Side-chain swaps in a minibinder against a cyanobacterial CopG-domain protein

The binder covered a largely helical surface where nonpolar side chains lay among charged and polar ones. This surface belonged to the target, a ribbon-helix-helix CopG domain-containing protein from Cyanophyceae. All structures and effects on binding described here were computational predictions, not measurements.

Target sequence: MTTTAEETVRFTVDLPLSLHQQFSALAERQGISKAEFFRLMIEKPQLGAIAQPAPLRRPTKRFTVDLPLALHEAFSIQMIRQHQKKAVWVRGAIAQLLKDMKDDAVMP

Starting 75-residue binder: SEVERIIELLRFLGPYERPLIRLVRKNEDELDAADMREIMEIAREARGADPREKRRYAVEIHLEIQSFLRRRARQ

Computed backbone of the complex, before any changes:
Amino acid sequence: MTTTAEETVRFTVDLPLSLHQQFSALAERQGISKAEFFRLMIEKPQLGAIAQPAPLRRPTKRFTVDLPLALHEAFSIQMIRQHQKKAVWVRGAIAQLLKDMKDDAVMP
Amino acid sequence: SEVERIIELLRFLGPYERPLIRLVRKNEDELDAADMREIMEIAREARGADPREKRRYAVEIHLEIQSFLRRRARQ
């Protein structure tokens, strides 16, 4: 077999630089990658269902992740059902994640 | 009790279990039986996991608990 288990689709979003930096730091503290964190967040979109939209403020930095095709499709459908733009939801969800995990972060 | 069962399962996530145990005890009155079953299900999957996978499970459980609490707060 010359292919891995899943087809993937590249997903990209611009984040405020401070949000990007904080997300990177959180992932490092937790010992998992930003990509894995993000996949967890969208596998169960209820995890960010109350995320507040955050305005996009400059400067920004691009966050890119490869998603399994089925996961990307499920996420797209959920955003349509909730009448949300993916980028807006993602920025709010990451902001909520940082708030939630700052107070009760997993500690080695 | 169900809370004590969850705490016992969370021990399999060591050394990452203490913040989760604290979160469960702090919020036990706000987590219903279905929430607790979801937490236990994920914790059981972690039983044989290697250390990297245990970190991932601990993060997943933390996110689930926060999500349950947010939904309860919105009622």
């Amino acid at each position: 077999m010359t292919t891995t288990a899943e087809e993937t689709v590249r997903f990209t979003v611009d984040l405020p630089l401070s949000l990007h930096q904080q997300f990177s730091a959180l992932a490092e503290r937790q010992g998992i990658s930003k990509a894995e964190f993000f996949r967890l967040m969208i596998e169960k979109p209820q995890l960010g269902a109350i995320a507040q939209p955050a305005p996009l403020r400059r400067p920004t930095k691009r966050f890119t992740v490869d998603l399994p095709l089925a996961l990307h499709e499920a996420f797209s459908i959920q955003m349509i059902r909730q009448h949300q733009k993916k980028a807006v939801w993602v920025r709010g969800a990451i902001a909520q994640l940082l708030k939630d995990m700052k107070d009760d972060a997993v500690m080695p | 009790s169900e809370v004590e069962r969850i705490i016992e399962l969370l021990r399999f996530l060591g050394p990452y279990e203490r913040p989760l145990i604290r979160l469960v005890r702090k919020n036990e009155d706000e987590l219903d039986a279905a929430d607790m079953r979801e937490i236990m299900e994920i914790a059981r999957e972690a039983r044989g996991a290697d250390p990297r996978e245990k970190r991932r499970y601990a993060v997943e459980i933390h996110l689930e608990i926060q999500s349950f609490l947010r939904r309860r707060a919105r009622q």

The binder initially engaged the target mainly through its fourth helix. Each candidate carried swaps in the binder and was compared with the parent sequence, meaning the best design up to that point.

With P19->K + S67->A in place, predicted binding was stronger than for the starting design. In the binder's second helix, P19 had rested against target A105 and V106, whereas K19 lay against the acidic D104. In the fourth helix, A67 settled onto target L47, which serine had only grazed, and binder E38 also gained a salt bridge to target K44. Lysine near an acid and alanine against leucine were both plausible matches, but their contributions could not be separated. Both swaps were carried forward.

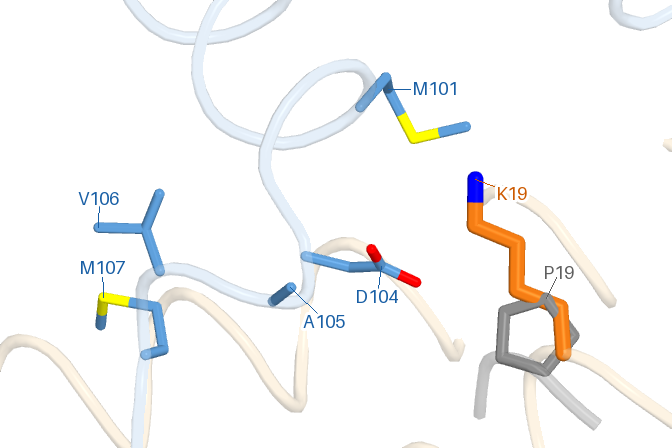
Close-up of binder swap P19->K, with the old side chain in gray, the new one in orange, and target residues including D104, A105 and V106 in blue. These views use one predicted model apiece and draw its polar contacts as dashes; the text follows the consensus of the predictions, so the two can differ.

With I42->K + V59->L in place, predicted binding fell. The swap in the binder's third helix put a positive charge near target K44, and the salt bridge from binder E38 disappeared. In the fourth helix, L59 retained target I32, F37 and M101, exchanging Q30 for L40 and V106. Charge repulsion or the larger side chain could have been responsible, and the parent sequence was retained.

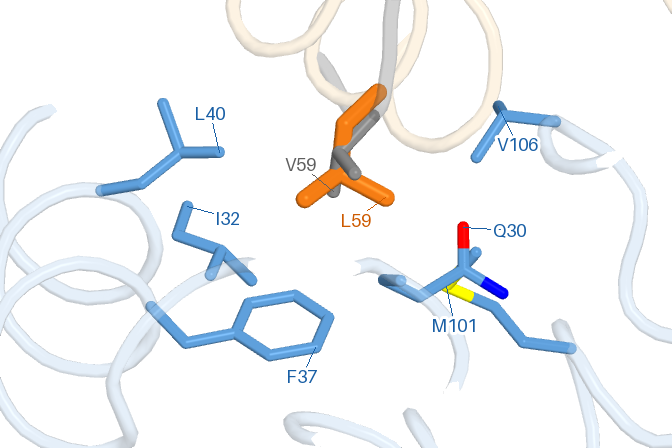
Binder swap V59->L with target I32, F37, L40 and M101.

For E30->R + R70->T, modelled binding got worse. Binder position 30, in the second helix, made no stable contact with either side chain. Binder R70, in the fourth helix, had formed a salt bridge with target D100, hydrogen-bonded to the L47 backbone and touched Q96. Threonine contacted only target I50, and the binder shifted. The lost polar bonds were the likelier cause, and neither swap was kept.

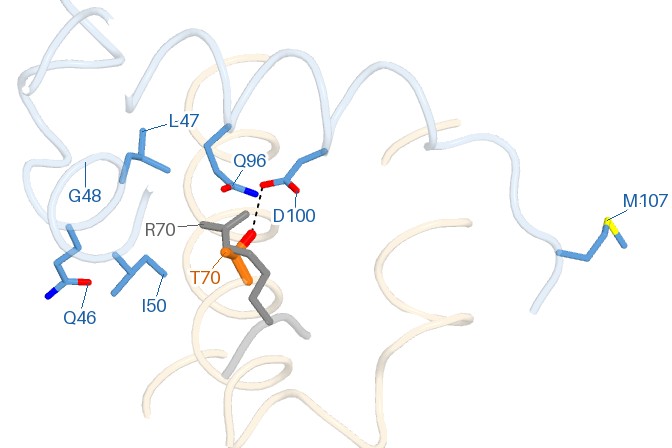
Binder swap R70->T with target L47, I50, Q96 and D100.

Q66->N + R70->F probably left the binder holding the target less tightly, according to the prediction. Binder residue 66, also in the fourth helix, moved from target D100 to L97 as the pose changed. The F70 ring lay against target L47, Q96 and D100 but could reproduce neither polar bond of arginine. Either that loss or a polar asparagine against leucine may have been costly, and the pair was dropped.

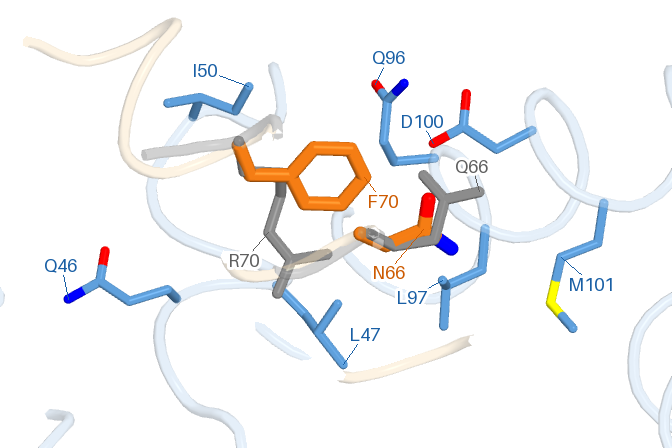
Binder swaps Q66->N + R70->F with target L47, Q96, L97 and D100, the old binder superimposed on the new pose.

V59->M + E64->V yielded a looser predicted binder. M59 preserved the target contacts of valine and added M107. Further along the same helix, V64 gave up the salt bridge to target K44 and merely brushed K44, Q46 and L47, while the binder shifted. Removing a polar partner from the lysine may have outweighed the extra packing, although methionine might itself have fitted poorly. The parent sequence stood.

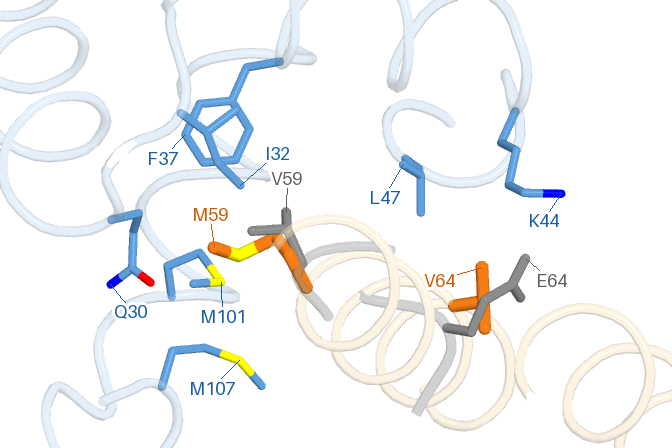
Binder swaps V59->M + E64->V with target I32, F37, K44, L47 and M107.

With Q66->L in place, computed binding was stronger than for the parent sequence. Glutamine had lain against target D100, and leucine kept that contact while adding M101, suggesting a benefit from nonpolar packing on the methionine. In the adjusted pose, binder V59 moved from target M101 to L40, and the salt bridge of binder R56 moved from target E43 to E36. The bridge between binder E38 and target K44 was lost, so it was evidently dispensable. L66 was carried forward.

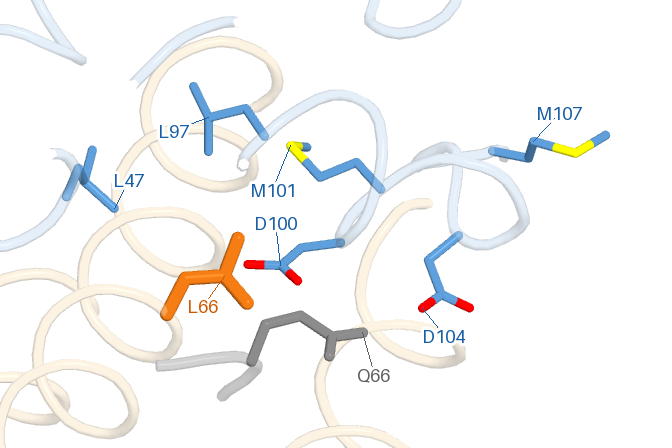
Binder swap Q66->L with target L47, L97, D100 and M101.

With R56->K in place, predicted binding stayed about level. Arginine, early in the binder's fourth helix, had formed a salt bridge with target E36, whereas lysine only skimmed I32, E36 and L40. That particular bridge therefore seemed to contribute little, at least while a positive charge remained nearby. The parent sequence kept R56.

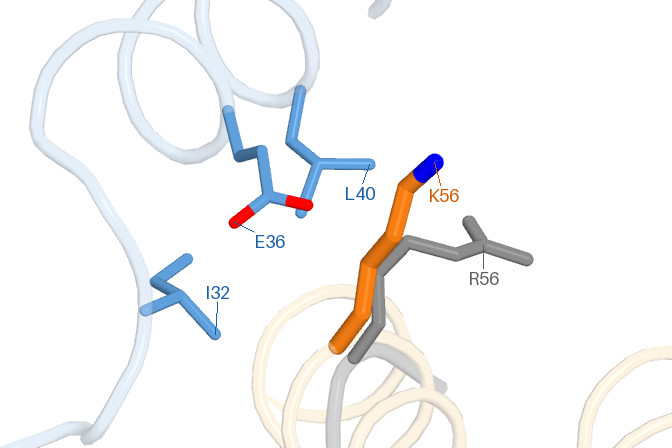
Binder swap R56->K with target I32, E36 and L40.

For V59->H, modelled binding got much worse. Valine had nestled against target I32, F37 and L40, and with histidine no reliable arrangement of the complex emerged. A larger, polar ring was probably ill suited to this hydrophobic patch. Together with the leucine and methionine candidates, this pointed to a preference for a compact nonpolar side chain, and V59 stayed.

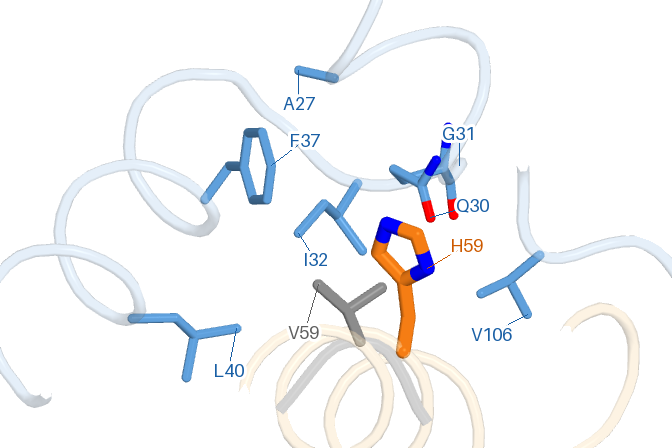
Binder swap V59->H with target I32, F37 and L40, the variant superimposed on the earlier design's pose.

R70->Y was predicted to leave the binder gripping the target more tightly. Tyrosine gave up the salt bridge to target D100 and the hydrogen bond to the L47 backbone, but packed against L47, I50, Q96 and D100 and hydrogen-bonded to D100. Binder R71 also came to rest on target Q46. Tyrosine apparently combined ring packing with a polar link that phenylalanine could not supply, although the phenylalanine candidate had included another swap. Y70 joined the parent sequence.

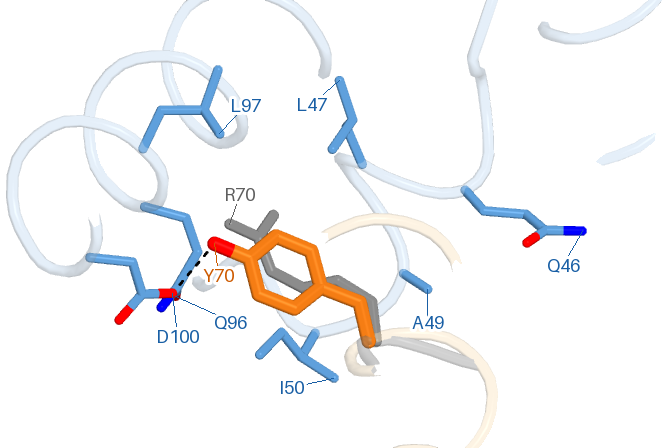
Binder swap R70->Y with target L47, I50, Q96 and D100.

E60->L yielded a far looser predicted binder. Glutamate, in the fourth helix, had lain against target L40 and close to the similarly charged E43, so leucine might have looked a better match. Yet the candidate could not be placed on the target with confidence. The contacts of the parent sequence did not explain this, and E60 was retained.

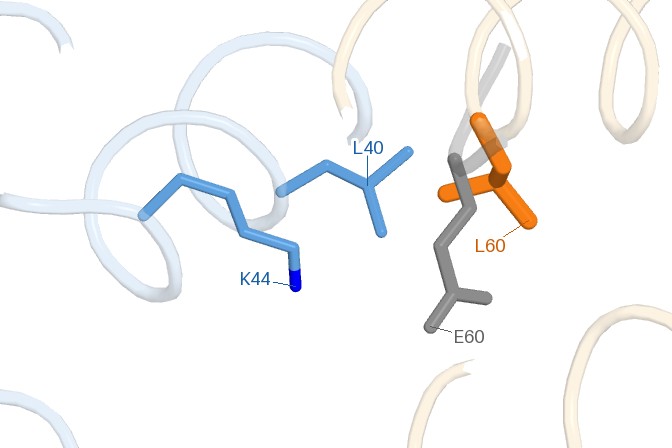
Binder swap E60->L with target L40 and K44.

With Y16->E + H62->K in place, predicted binding was far weaker than for the parent sequence. Y16, in the binder's second helix, had no persistent target contact, while H62, in the fourth, had rested on target M101. The candidate's binding mode was uncertain. A charged lysine may have suited the methionine poorly, but an indirect effect of losing the tyrosine was also possible. Both swaps were discarded.

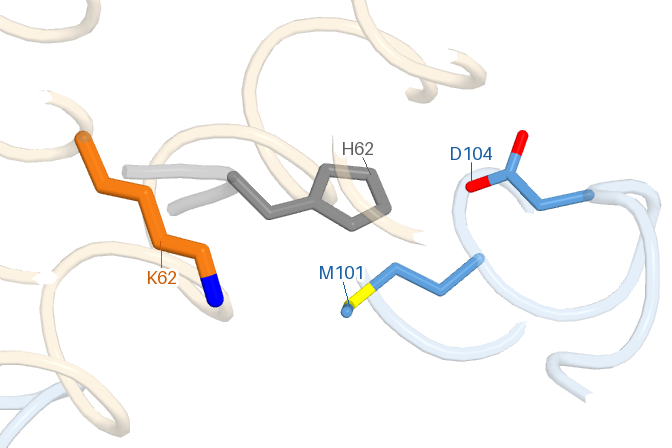
Binder swap H62->K with target M101 and D104, the variant superimposed on the earlier design's pose.

With K19->M + E60->W in place, computed binding fell sharply. In the parent sequence, K19 had hydrogen-bonded to target Q30 and touched D104 and M107, while E60 lay on target L40. No dependable pose was found for the candidate. Methionine could not form the lysine's hydrogen bond, but the earlier leucine result suggested that replacing E60 might alone account for the decline. Neither swap was kept.

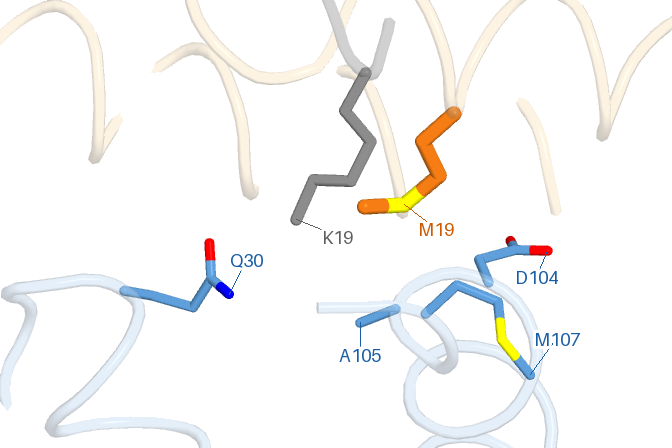
Binder swap K19->M with target Q30, D104 and M107.

For L66->V, predicted binding got much worse. Valine contacted target L47 instead of D100 and M101, and binder L63 lost its own contact with L47. New contacts from binder Y16, L20 and A58 to the target's C-terminal tail did not compensate. Valine was probably too short to reach M101, and its branching near the backbone is also less favorable in a helix. L66 remained.

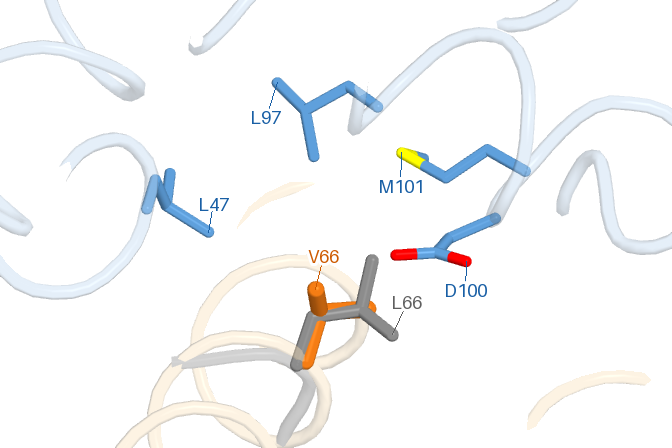
Binder swap L66->V with target L47, D100 and M101.

K19->S + E60->I was expected to leave the binder holding the target far less tightly. The candidate had no trustworthy pose in which to assess new contacts. Serine lacked the charge and reach that lysine had offered near target Q30 and D104, and isoleucine again put a hydrophobic side chain in place of the glutamate beside target L40. The recurring pattern implicated binder position 60 without clearing the serine, and the parent sequence was unchanged.

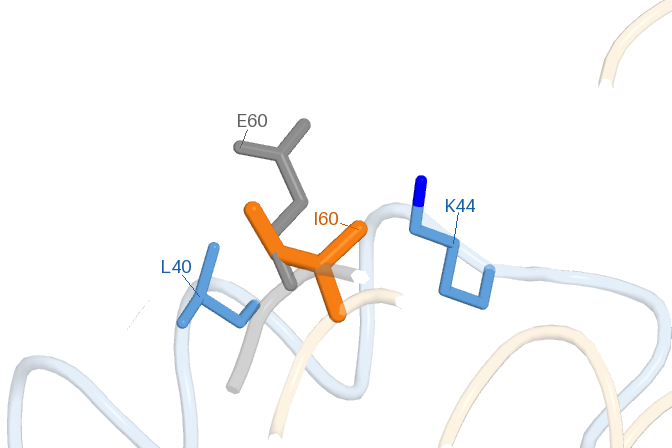
Binder swap E60->I with target L40 and K44.

R71->Y yielded a much looser predicted binder. Arginine, late in the fourth helix, had lain against target Q46, and with tyrosine the placement of the binder became unreliable. A rigid ring may have fitted this polar edge less well than a flexible, charged chain, though the modest original contact did not explain so large an effect. R71 was kept.

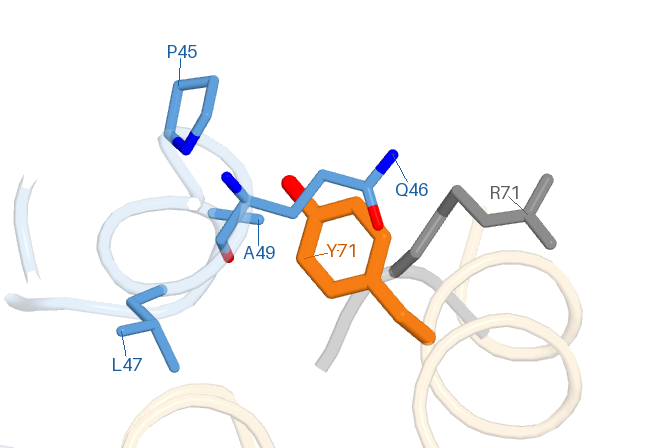
Binder swap R71->Y with target P45, Q46, L47 and A49, the variant superimposed on the earlier design's pose.

With E64->T + R74->A in place, modelled binding was stronger than for the parent sequence. T64 replaced the salt bridge to target K44 with a hydrogen bond, and binder E38 regained its bridge to that lysine. Near the binder's C-terminus, A74 still touched target A49 but lost the arginine's hydrogen bond to its backbone. Unlike the similarly sized valine tried earlier, threonine preserved a polar link to target K44, which may have mattered. Neither swap could be credited alone, and both were carried forward.

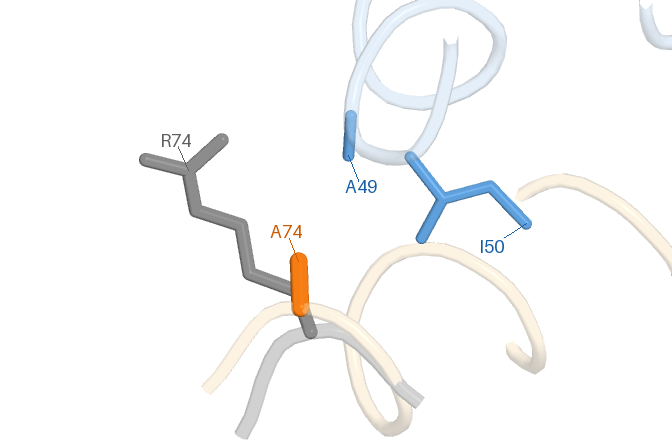
Binder swap R74->A with target A49 and I50.

With K19->R + A67->R in place, predicted binding fell steeply. R19 lay against target D104, whereas lysine had only grazed Q30 in this parent sequence. R67 gave up alanine's contact with target L47 and pressed against Q46 and the positively charged K44. Binder L63, R71 and A74 lost contact with target M101, Q46 and A49, respectively. Bulk and repulsion at position 67 were the likelier cause, although the swaps were not separated. Neither was adopted.

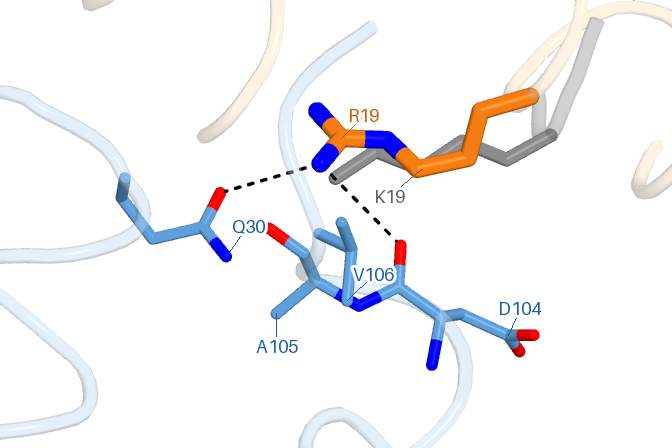
Binder swap K19->R with target Q30, D104, A105 and V106.

The best design overall carried P19->K + E64->T + Q66->L + S67->A + R70->Y + R74->A. Its predicted binding was far better than that of the starting design, and its interface was modelled with confidence.

Final binder sequence: SEVERIIELLRFLGPYERKLIRLVRKNEDELDAADMREIMEIAREARGADPREKRRYAVEIHLTILAFLYRRAAQ

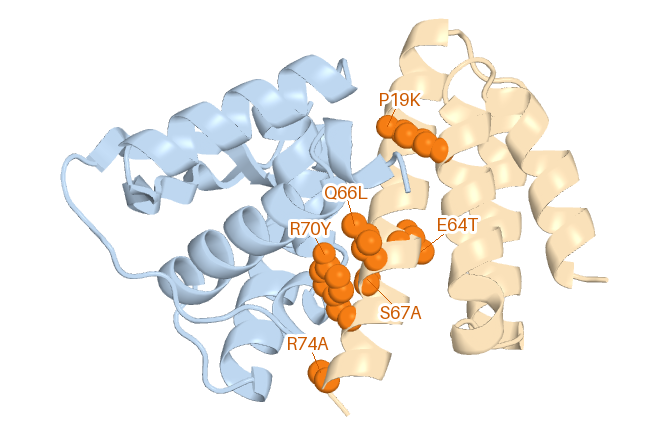
The whole final complex, with the target in pale blue, the binder in pale orange, and side chains differing from the start as orange spheres.

The predictions favored a binder whose fourth helix presented well-sized nonpolar side chains to the target's hydrophobic patch. These were a compact valine at 59 against target I32, F37 and L40, and a leucine at 66 long enough to reach target M101. Between them, the unvaried binder L63 lay against target F37, L40, M41, L47, L97 and M101. At binder position 70, the preference was for a ring that could also hydrogen-bond to target D100. Evidence from paired swaps further supported a small residue at 67 against target L47, histidine at 62 against target M101, and polar or acidic partners for target K44, here binder T64 and E38. Binder position 56 accepted either arginine or lysine near target E36.

The predictions disfavored a bulky polar side chain at binder position 59, valine at 66, tyrosine at 71 and, for reasons the contacts left unclear, hydrophobic replacements for E60. Less certainly, they also argued against added positive charge near target K44 and against leaving target D100 without a polar partner at binder position 70.